# Editing a minibinder against a clostridial four helix bundle protein

A tyrosine near the N terminus, offering both a ring and a hydroxyl, marked the site on the target, a four helix bundle protein from Clostridia. An arginine-rich helix supplied much of the remaining surface.

Target sequence: MPKNYLIIYSEQLATDIALLCQNIKAPSNSIFQIQKSSSSVYANIREANYGQSKADMLSKFEIALKECSETEGWLQLLFNTNAIDEDTYKKHRNLCGRIRRMLISSCKTLKKDLIFN

Starting 93-residue minibinder: EEEEEEEEEEIEEMFKEIEELFSKLHEFGKAGKRGSEEYLKYAIELLDLLTELMWSSDDMSDDQQKFLEKAWDFLDEVFDDFDDDEFEELLEK

Modelled complex:
Amino acid sequence: MPKNYLIIYSEQLATDIALLCQNIKAPSNSIFQIQKSSSSVYANIREANYGQSKADMLSKFEIALKECSETEGWLQLLFNTNAIDEDTYKKHRNLCGRIRRMLISSCKTLKKDLIFN
Amino acid sequence: EEEEEEEEEEIEEMFKEIEELFSKLHEFGKAGKRGSEEYLKYAIELLDLLTELMWSSDDMSDDQQKFLEKAWDFLDEVFDDFDDDEFEELLEK
């Protein structure tokens, strides 16, 4: 059985953000946007895994990468507005950052493979 | 069956290499060499191996999974202070 840790961690991020949003008081736009961006990270990583080419996979990973950055931005806003405490902020940012760095590394490898094919 | 045995040996060899890198990085940290070019180069090598393991294996023991999580926790702290442009520059080396 394939154990794709990008899928595992991104599913965990989306799940953690959904649960967080159920338990905090914050502007409705912030809640909507962070759930949208974190869900998009997971959705795009899953789509990349079912893609028919390395070029398609790279395209999906680049979208997921942008959505990771957006998720980190919304986490920072929630922290700066006191909707979440520092420990909560760091927990979710760390997981998001891990996914982001995995995506950057994977994109570099995919770009290399596409150039040398 | 032979393919499965070869894959298991390759995975264990990757974990051994990861353990060596993690140990070396720990020694650099104790020596106060965090952030040096050599330290960061080893951190990137560890990242590449962990990412490669993500694609290469679907069977891991509980001990292996715990070790991987510790290695990722370590790398999260190493790279926390780098923005994406800085991180991409590290990867090009």

All structures and binding effects were computed rather than measured, and may be mistaken. A script made each mutant from the reference, meaning the best design up to that point. Target residues are labelled as such; all others belong to the binder, which met the target through helices 2, 3 and 4.

## Mutant 1

The edits p.Met54Phe, p.Asp73Ala, p.Phe79Val and p.Leu91Trp produced a large predicted loss. Met54 in helix 2 had nestled against target Asn4, Tyr5, Leu6 and Met102, while Asp73 in helix 3 had paired with target Arg98. Added bulk and lost charge were plausible causes, but the mutant could not be placed reliably on the target.

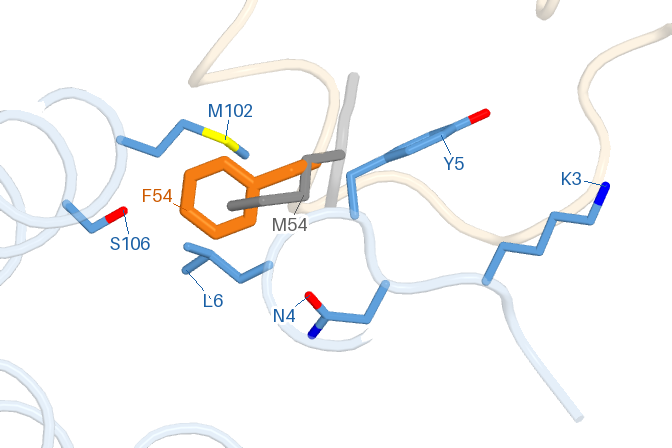
The edit p.Met54Phe is shown with the old side chain gray, the new one orange, and target residues, including Tyr5 and Met102, blue. These views use one predicted model apiece and draw its polar contacts as dashes; the discussion ignores those that don't recur across predictions.

## Mutant 2

With p.Asp73Glu and p.Phe79Ala in helix 3, the design ranked lower. Glu73 kept the charge but lost the salt bridge to target Arg98, suggesting that side-chain length mattered. Ala79 still touched target Arg101, although Phe87 no longer rested on target Ile104.

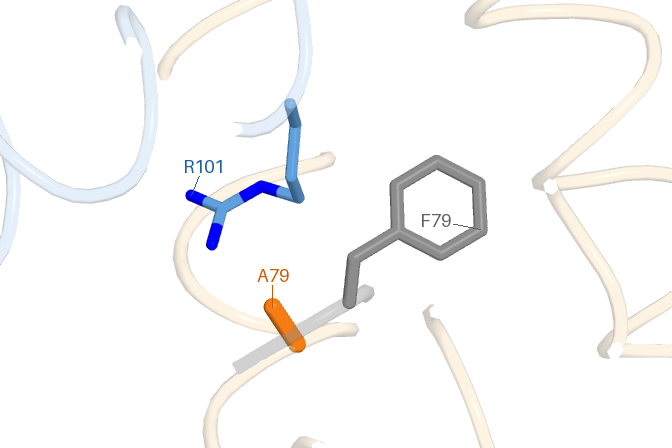
The edit p.Phe79Ala is shown beside target Arg101.

## Mutant 3

Combining p.Asp76Pro and p.Glu88Thr left the ranking about level. Pro76 gave up the salt bridges to target Arg98 and Arg101, and Thr88 exchanged packing against target Ile104 for a hydrogen bond to target Arg100. The binder shifted, making new contacts near the target's N terminus that may have compensated.

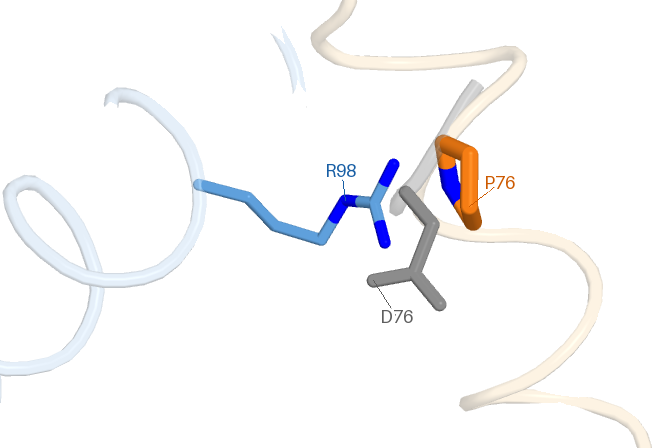
The edit p.Asp76Pro is shown near target Arg98, with the old binder overlaid on the new pose.

## Mutant 4

The predicted effect of p.Asp48Asn with p.Glu69Asp was neutral. Residue 48 only grazed target Ser105 in either form. The shorter Asp69 kept the hydrogen bond to target Tyr9 but lost the salt bridge to target Arg98, which therefore seemed dispensable at this position.

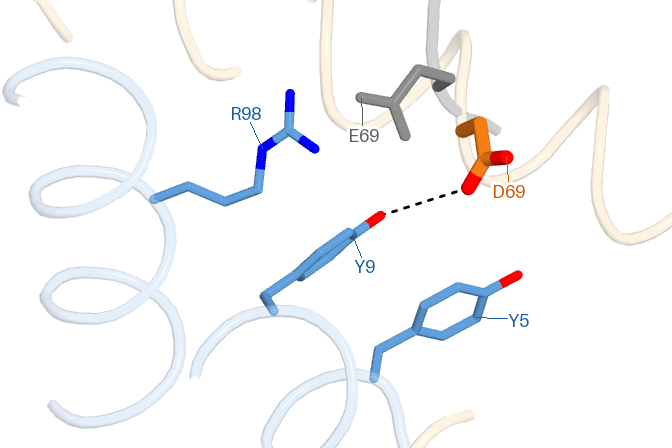
The edit p.Glu69Asp is shown with target Tyr5, Tyr9 and Arg98.

## Mutant 5

Together, p.Met54Gly, p.Trp55Gly, p.Ser57Ala and p.Asp58Glu in helix 2 were expected to enhance affinity, and this mutant became the reference. The glycines surrendered the broad packing of Met54 and the contact of Trp55 with target Phe61, while residue 58 left target Pro2. In return, Ala57 and Trp72 settled against target Tyr5. Removing bulk may have let that tyrosine fit more closely, though no single edit could be credited.

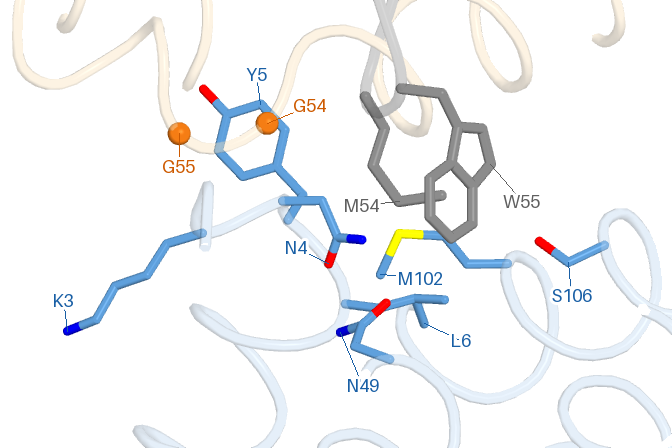
The edits p.Met54Gly and p.Trp55Gly are shown near target Lys3, Asn4, Tyr5 and Met102.

## Mutant 6

A mutant bearing p.Leu50Trp, p.Gly55Lys, p.Ala57Tyr and p.Glu58Trp ranked far lower. No dependable binding geometry emerged. The replaced residues had lain near target Lys3, Asn4 and Tyr5, so the larger side chains probably crowded this segment, and Lys55 may have added charge repulsion.

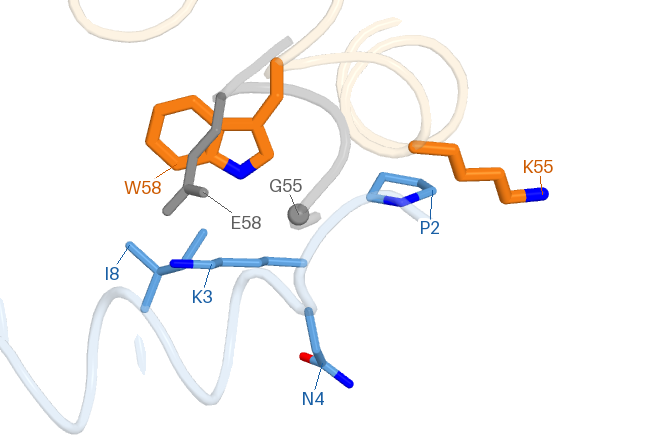
The edits p.Glu58Trp and p.Gly55Lys are shown with target Pro2, Lys3, Asn4 and Ile8.

## Mutant 7

The set p.Trp72Phe, p.Asp76Tyr, p.Asp80Tyr and p.Phe87Glu was expected to hurt severely. Asp76 had formed salt bridges with target Arg98 and Arg101, and Asp80 with target Arg93, while Phe87 had covered target Arg101 and Ile104. Losing charge pairing and hydrophobic cover together was a likely cause, but the modelled complex was too uncertain to confirm it.

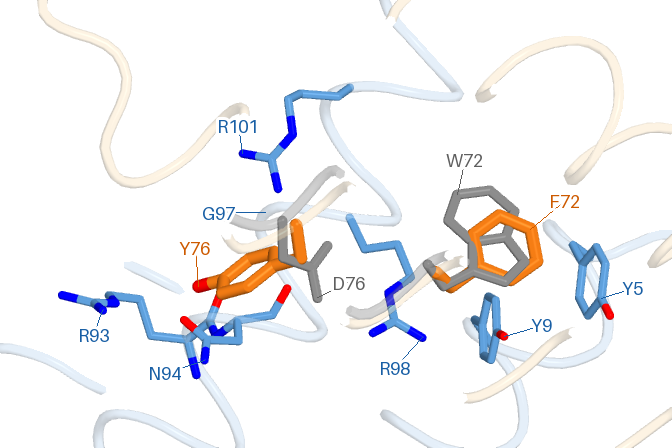
The edits p.Trp72Phe and p.Asp76Tyr are overlaid on the earlier pose, near target Tyr9, Arg98 and Arg101.

## Mutant 8

For p.Asp48Glu, p.Asp73Asn, p.Phe87Leu and p.Leu91Asn, the predicted effect was negative. Neutral Asn73 offered target Arg98 a hydrogen bond in place of a salt bridge, and residues 87, 88 and 91 in helix 4 lost their packing against target Ile104. A new salt bridge from Glu48 to target Lys108 apparently did not make up the difference.

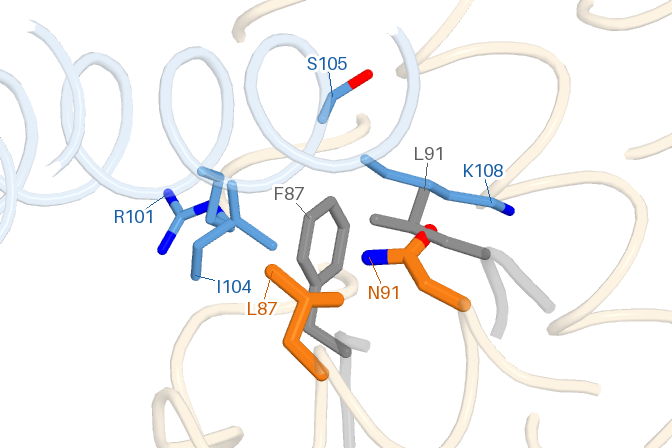
The edits p.Leu91Asn and p.Phe87Leu are shown with target Arg101, Ile104, Ser105 and Lys108.

## Mutant 9

Introducing p.Asp48Gln, p.Glu69Asn, p.Phe87Leu and p.Glu88Gln scarcely altered the ranking. Residue 48 lost its hydrogen bond to target Ser105, and residue 69 its polar links to target Tyr9 and Arg98. Leu87 and Gln88 both stayed against target Ile104, suggesting that this patch required neither an aromatic ring nor a charge.

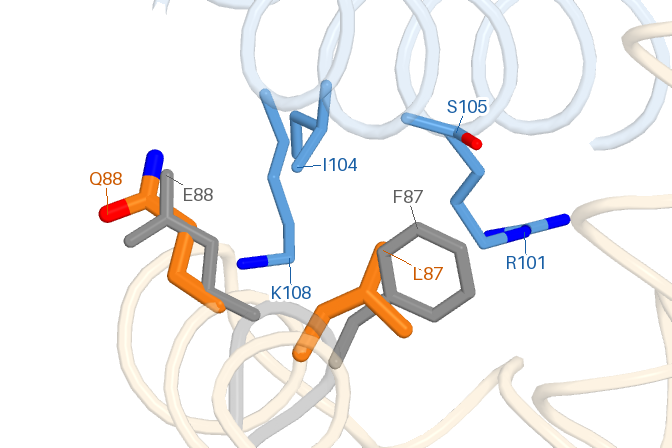
The edits p.Phe87Leu and p.Glu88Gln are shown near target Arg101 and Ile104.

## Mutant 10

The pair p.Leu47Asp and p.Trp72Leu was expected to reduce affinity. Trp72 in helix 3 had spanned target Tyr5, Tyr9, Arg98 and Met102, whereas leucine reached only target Tyr9. Asp47 took over from Asp48 in hydrogen bonding to target Ser105. The missing aromatic surface was a plausible cause, although the edits were not separated.

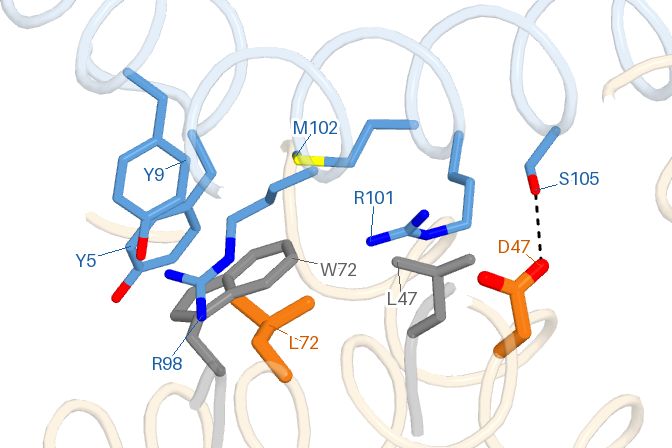
The edits p.Trp72Leu and p.Leu47Asp are shown with target Tyr9, Arg98, Met102 and Ser105.

## Mutant 11

No clear predicted gain or loss followed p.Glu88His and p.Leu91Ser. His88 remained against target Ile104. Ser91 traded leucine's packing against target Ile104, Ser105 and Lys108 for a backbone hydrogen bond to that lysine, which also paired with Asp48. These exchanges appeared to balance.

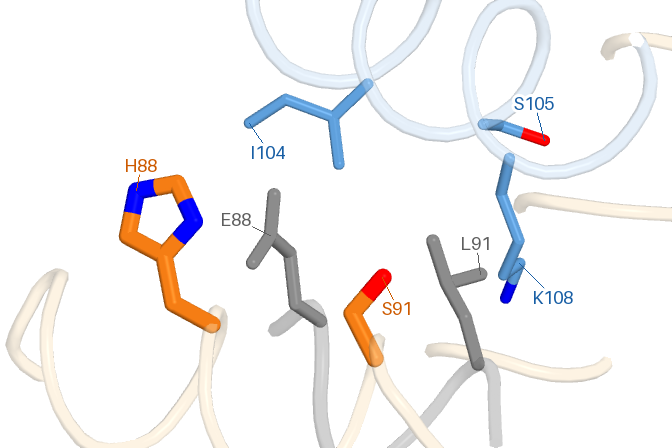
The edits p.Leu91Ser and p.Glu88His are shown with target Ile104, Ser105 and Lys108.

## Mutant 12

The predicted effect of p.Glu69Leu, p.Phe79Tyr, p.Glu88Pro and p.Glu92Arg was strongly negative. Leu69 could not maintain the polar links to target Tyr9 and Arg98, though Tyr79 still met target Arg101. Residues 84, 87 and 88 ceased packing against target Ile104, which Arg92 merely brushed. Proline, lacking a backbone amide hydrogen, may have distorted helix 4.

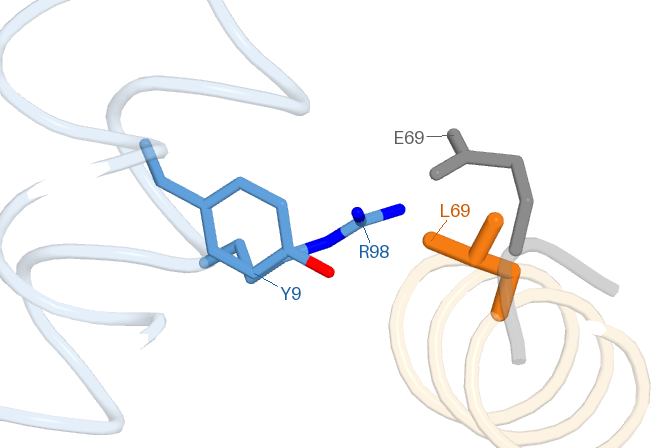
The edit p.Glu69Leu is shown beside target Tyr9 and Arg98.

## Mutant 13

After p.Glu58Ala and p.Asp80Ser, the design ranked about the same. Neither new residue held a lasting contact. Glu58 had only skimmed target Lys3, and the salt bridge from Asp80 to target Arg93 apparently contributed little.

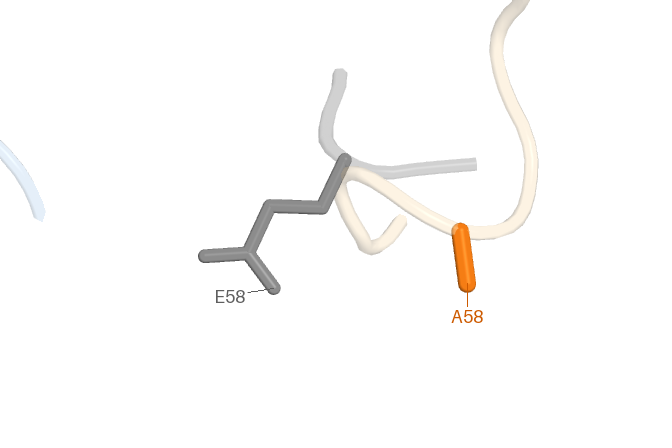
The edit p.Glu58Ala is shown with the old binder overlaid on the new pose and no target residue close enough to draw.

## Mutant 14

Pairing p.Leu47Asn with p.Leu91Ser gave a predicted gain, and both edits entered the reference. Whereas Leu47 had hardly reached the target, Asn47 lay against target Arg101 and hydrogen bonded to its backbone. Ser91 hydrogen bonded to target Lys108, which also gained a salt bridge from Asp48, and Gly54 formed a backbone-to-backbone hydrogen bond with target Tyr5. Because Ser91 had featured in the neutral mutant 11, Asn47 seemed the likelier contributor, but it was not tested alone.

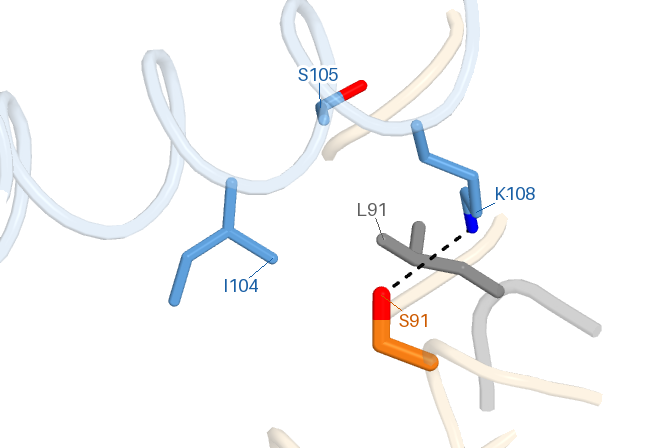
The edit p.Leu91Ser is shown with target Ile104, Ser105 and Lys108.

## Mutant 15

The combination of p.Asn47Asp, p.Gly54Phe, p.Asp76Asn and p.Asp84Ala was expected to reduce affinity sharply. It yielded no trustworthy complex, so only the old contacts offered clues. Aspartate lacked the hydrogen-bond donor of Asn47, and phenylalanine added bulk where Gly54 had met the target backbone. The acids that paired with target Arg98, Arg100 and Arg101 from positions 76 and 84 were also gone.

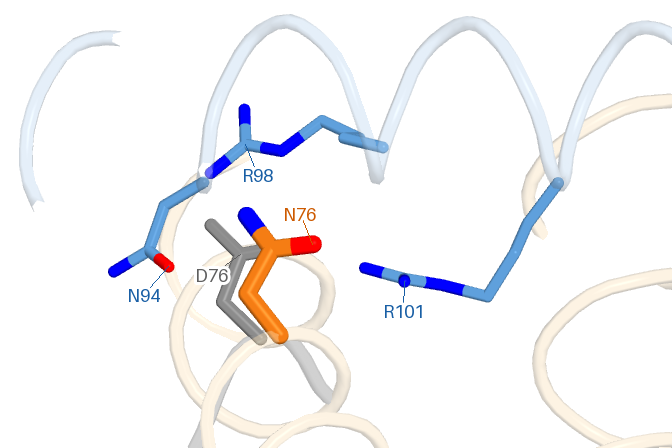
The edit p.Asp76Asn is overlaid on the earlier pose, near target Asn94, Arg98 and Arg101.

## Mutant 16

With p.Gln65Trp, p.Glu69Tyr, p.Asp73Thr and p.Glu88Pro, the mutant ranked far lower. Trp65 leaned on target Tyr5, but residues 69, 73 and 88 let go of target Tyr5, Arg98 and Ile104, respectively. The binder moved, and the backbone hydrogen bond of Gly54 disappeared. The new aromatic packing seemingly could not offset such widespread losses.

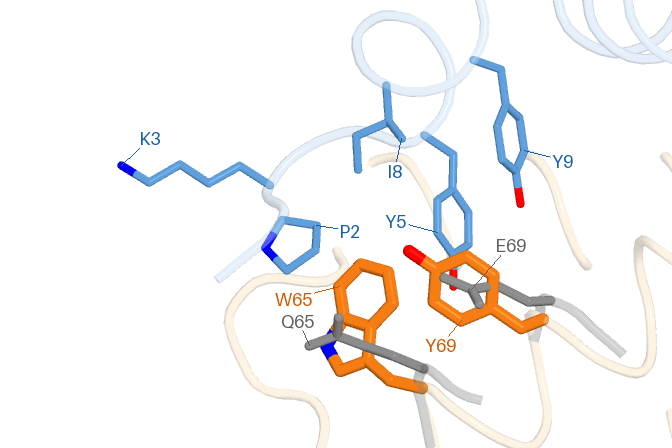
The edits p.Glu69Tyr and p.Gln65Trp are shown near target Lys3, Tyr5 and Tyr9.

## Mutant 17

The helix 3 edits p.Gln65Lys and p.Leu68Val were expected neither to help nor to hurt. Residue 65 stayed at the fringe of target Tyr5, and the smaller Val68 preserved packing against it. Met60 joined that contact, while Glu69 switched to target Tyr9 and Arg98.

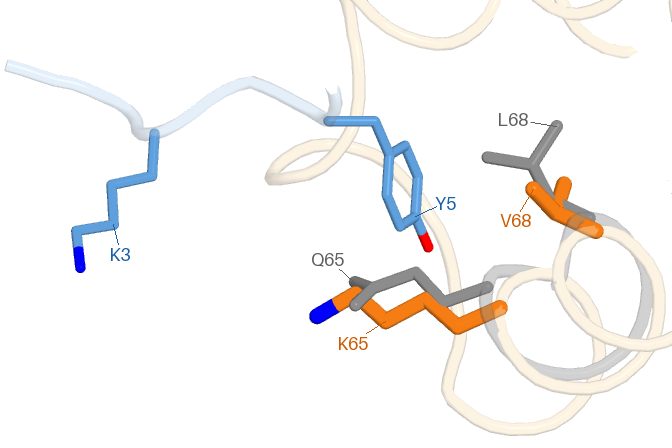
The edits p.Leu68Val and p.Gln65Lys are shown with target Lys3 and Tyr5.

## Mutant 18

Combining p.Leu68Val with p.Trp72Phe left predicted affinity essentially unchanged. Val68 again met target Tyr5, and Phe72 retained the tryptophan's contacts with target Tyr9, Arg98 and Met102. A smaller aromatic ring thus seemed sufficient, which pointed to the other edits in mutant 7 as the source of its loss.

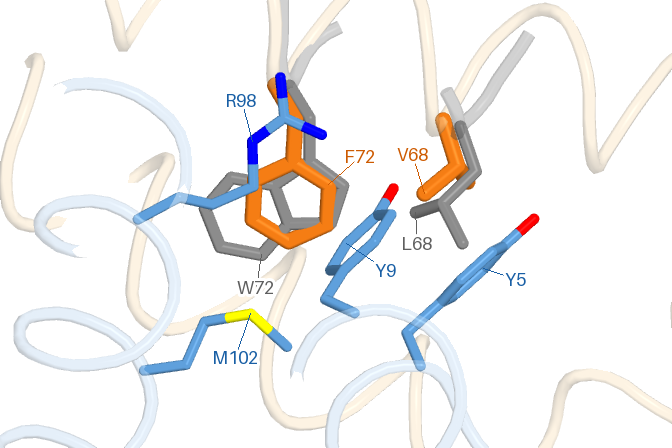
The edits p.Trp72Phe and p.Leu68Val are shown with target Tyr5, Tyr9, Arg98 and Met102.

## Final design and target preferences

Mutant 14 was the best design overall, ranking far higher than the start, with a confidently predicted interface. It carried p.Met54Gly, p.Trp55Gly, p.Ser57Ala and p.Asp58Glu from mutant 5, plus p.Leu47Asn and p.Leu91Ser.

Final sequence: EEEEEEEEEEIEEMFKEIEELFSKLHEFGKAGKRGSEEYLKYAIELNDLLTELGGSAEDMSDDQQKFLEKAWDFLDEVFDDFDDDEFEELSEK

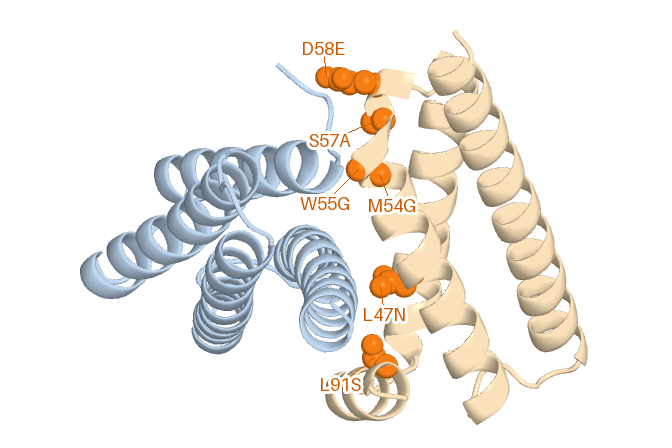
The final complex is shown with the target pale blue, the binder pale orange, and side chains that differ from the start as orange spheres.

Near the target's N terminus, the predictions favored small residues at binder positions 54, 55 and 57, with the backbone close enough to hydrogen bond to target Tyr5. In helix 3 they favored leucine or valine at 68 and an aromatic ring at 72, spanning target Tyr9, Arg98 and Met102.

Along the target's basic helix, Asp73, Asp76 and Asp84 supplied complementary charge. Every mutant that replaced Asp73 ranked lower, albeit always with other edits, whereas the acids at 69, 76 and 80 were each lost in a neutral mutant. The predictions also favored phenylalanine or leucine at 87 over target Ile104, and the polar combination of Asn47 and Ser91 facing target Arg101 and Lys108.

The features to avoid, all inferred from combined edits, were bulky side chains at 54 to 58, aspartate at 47, leucine at 72 and proline at 88.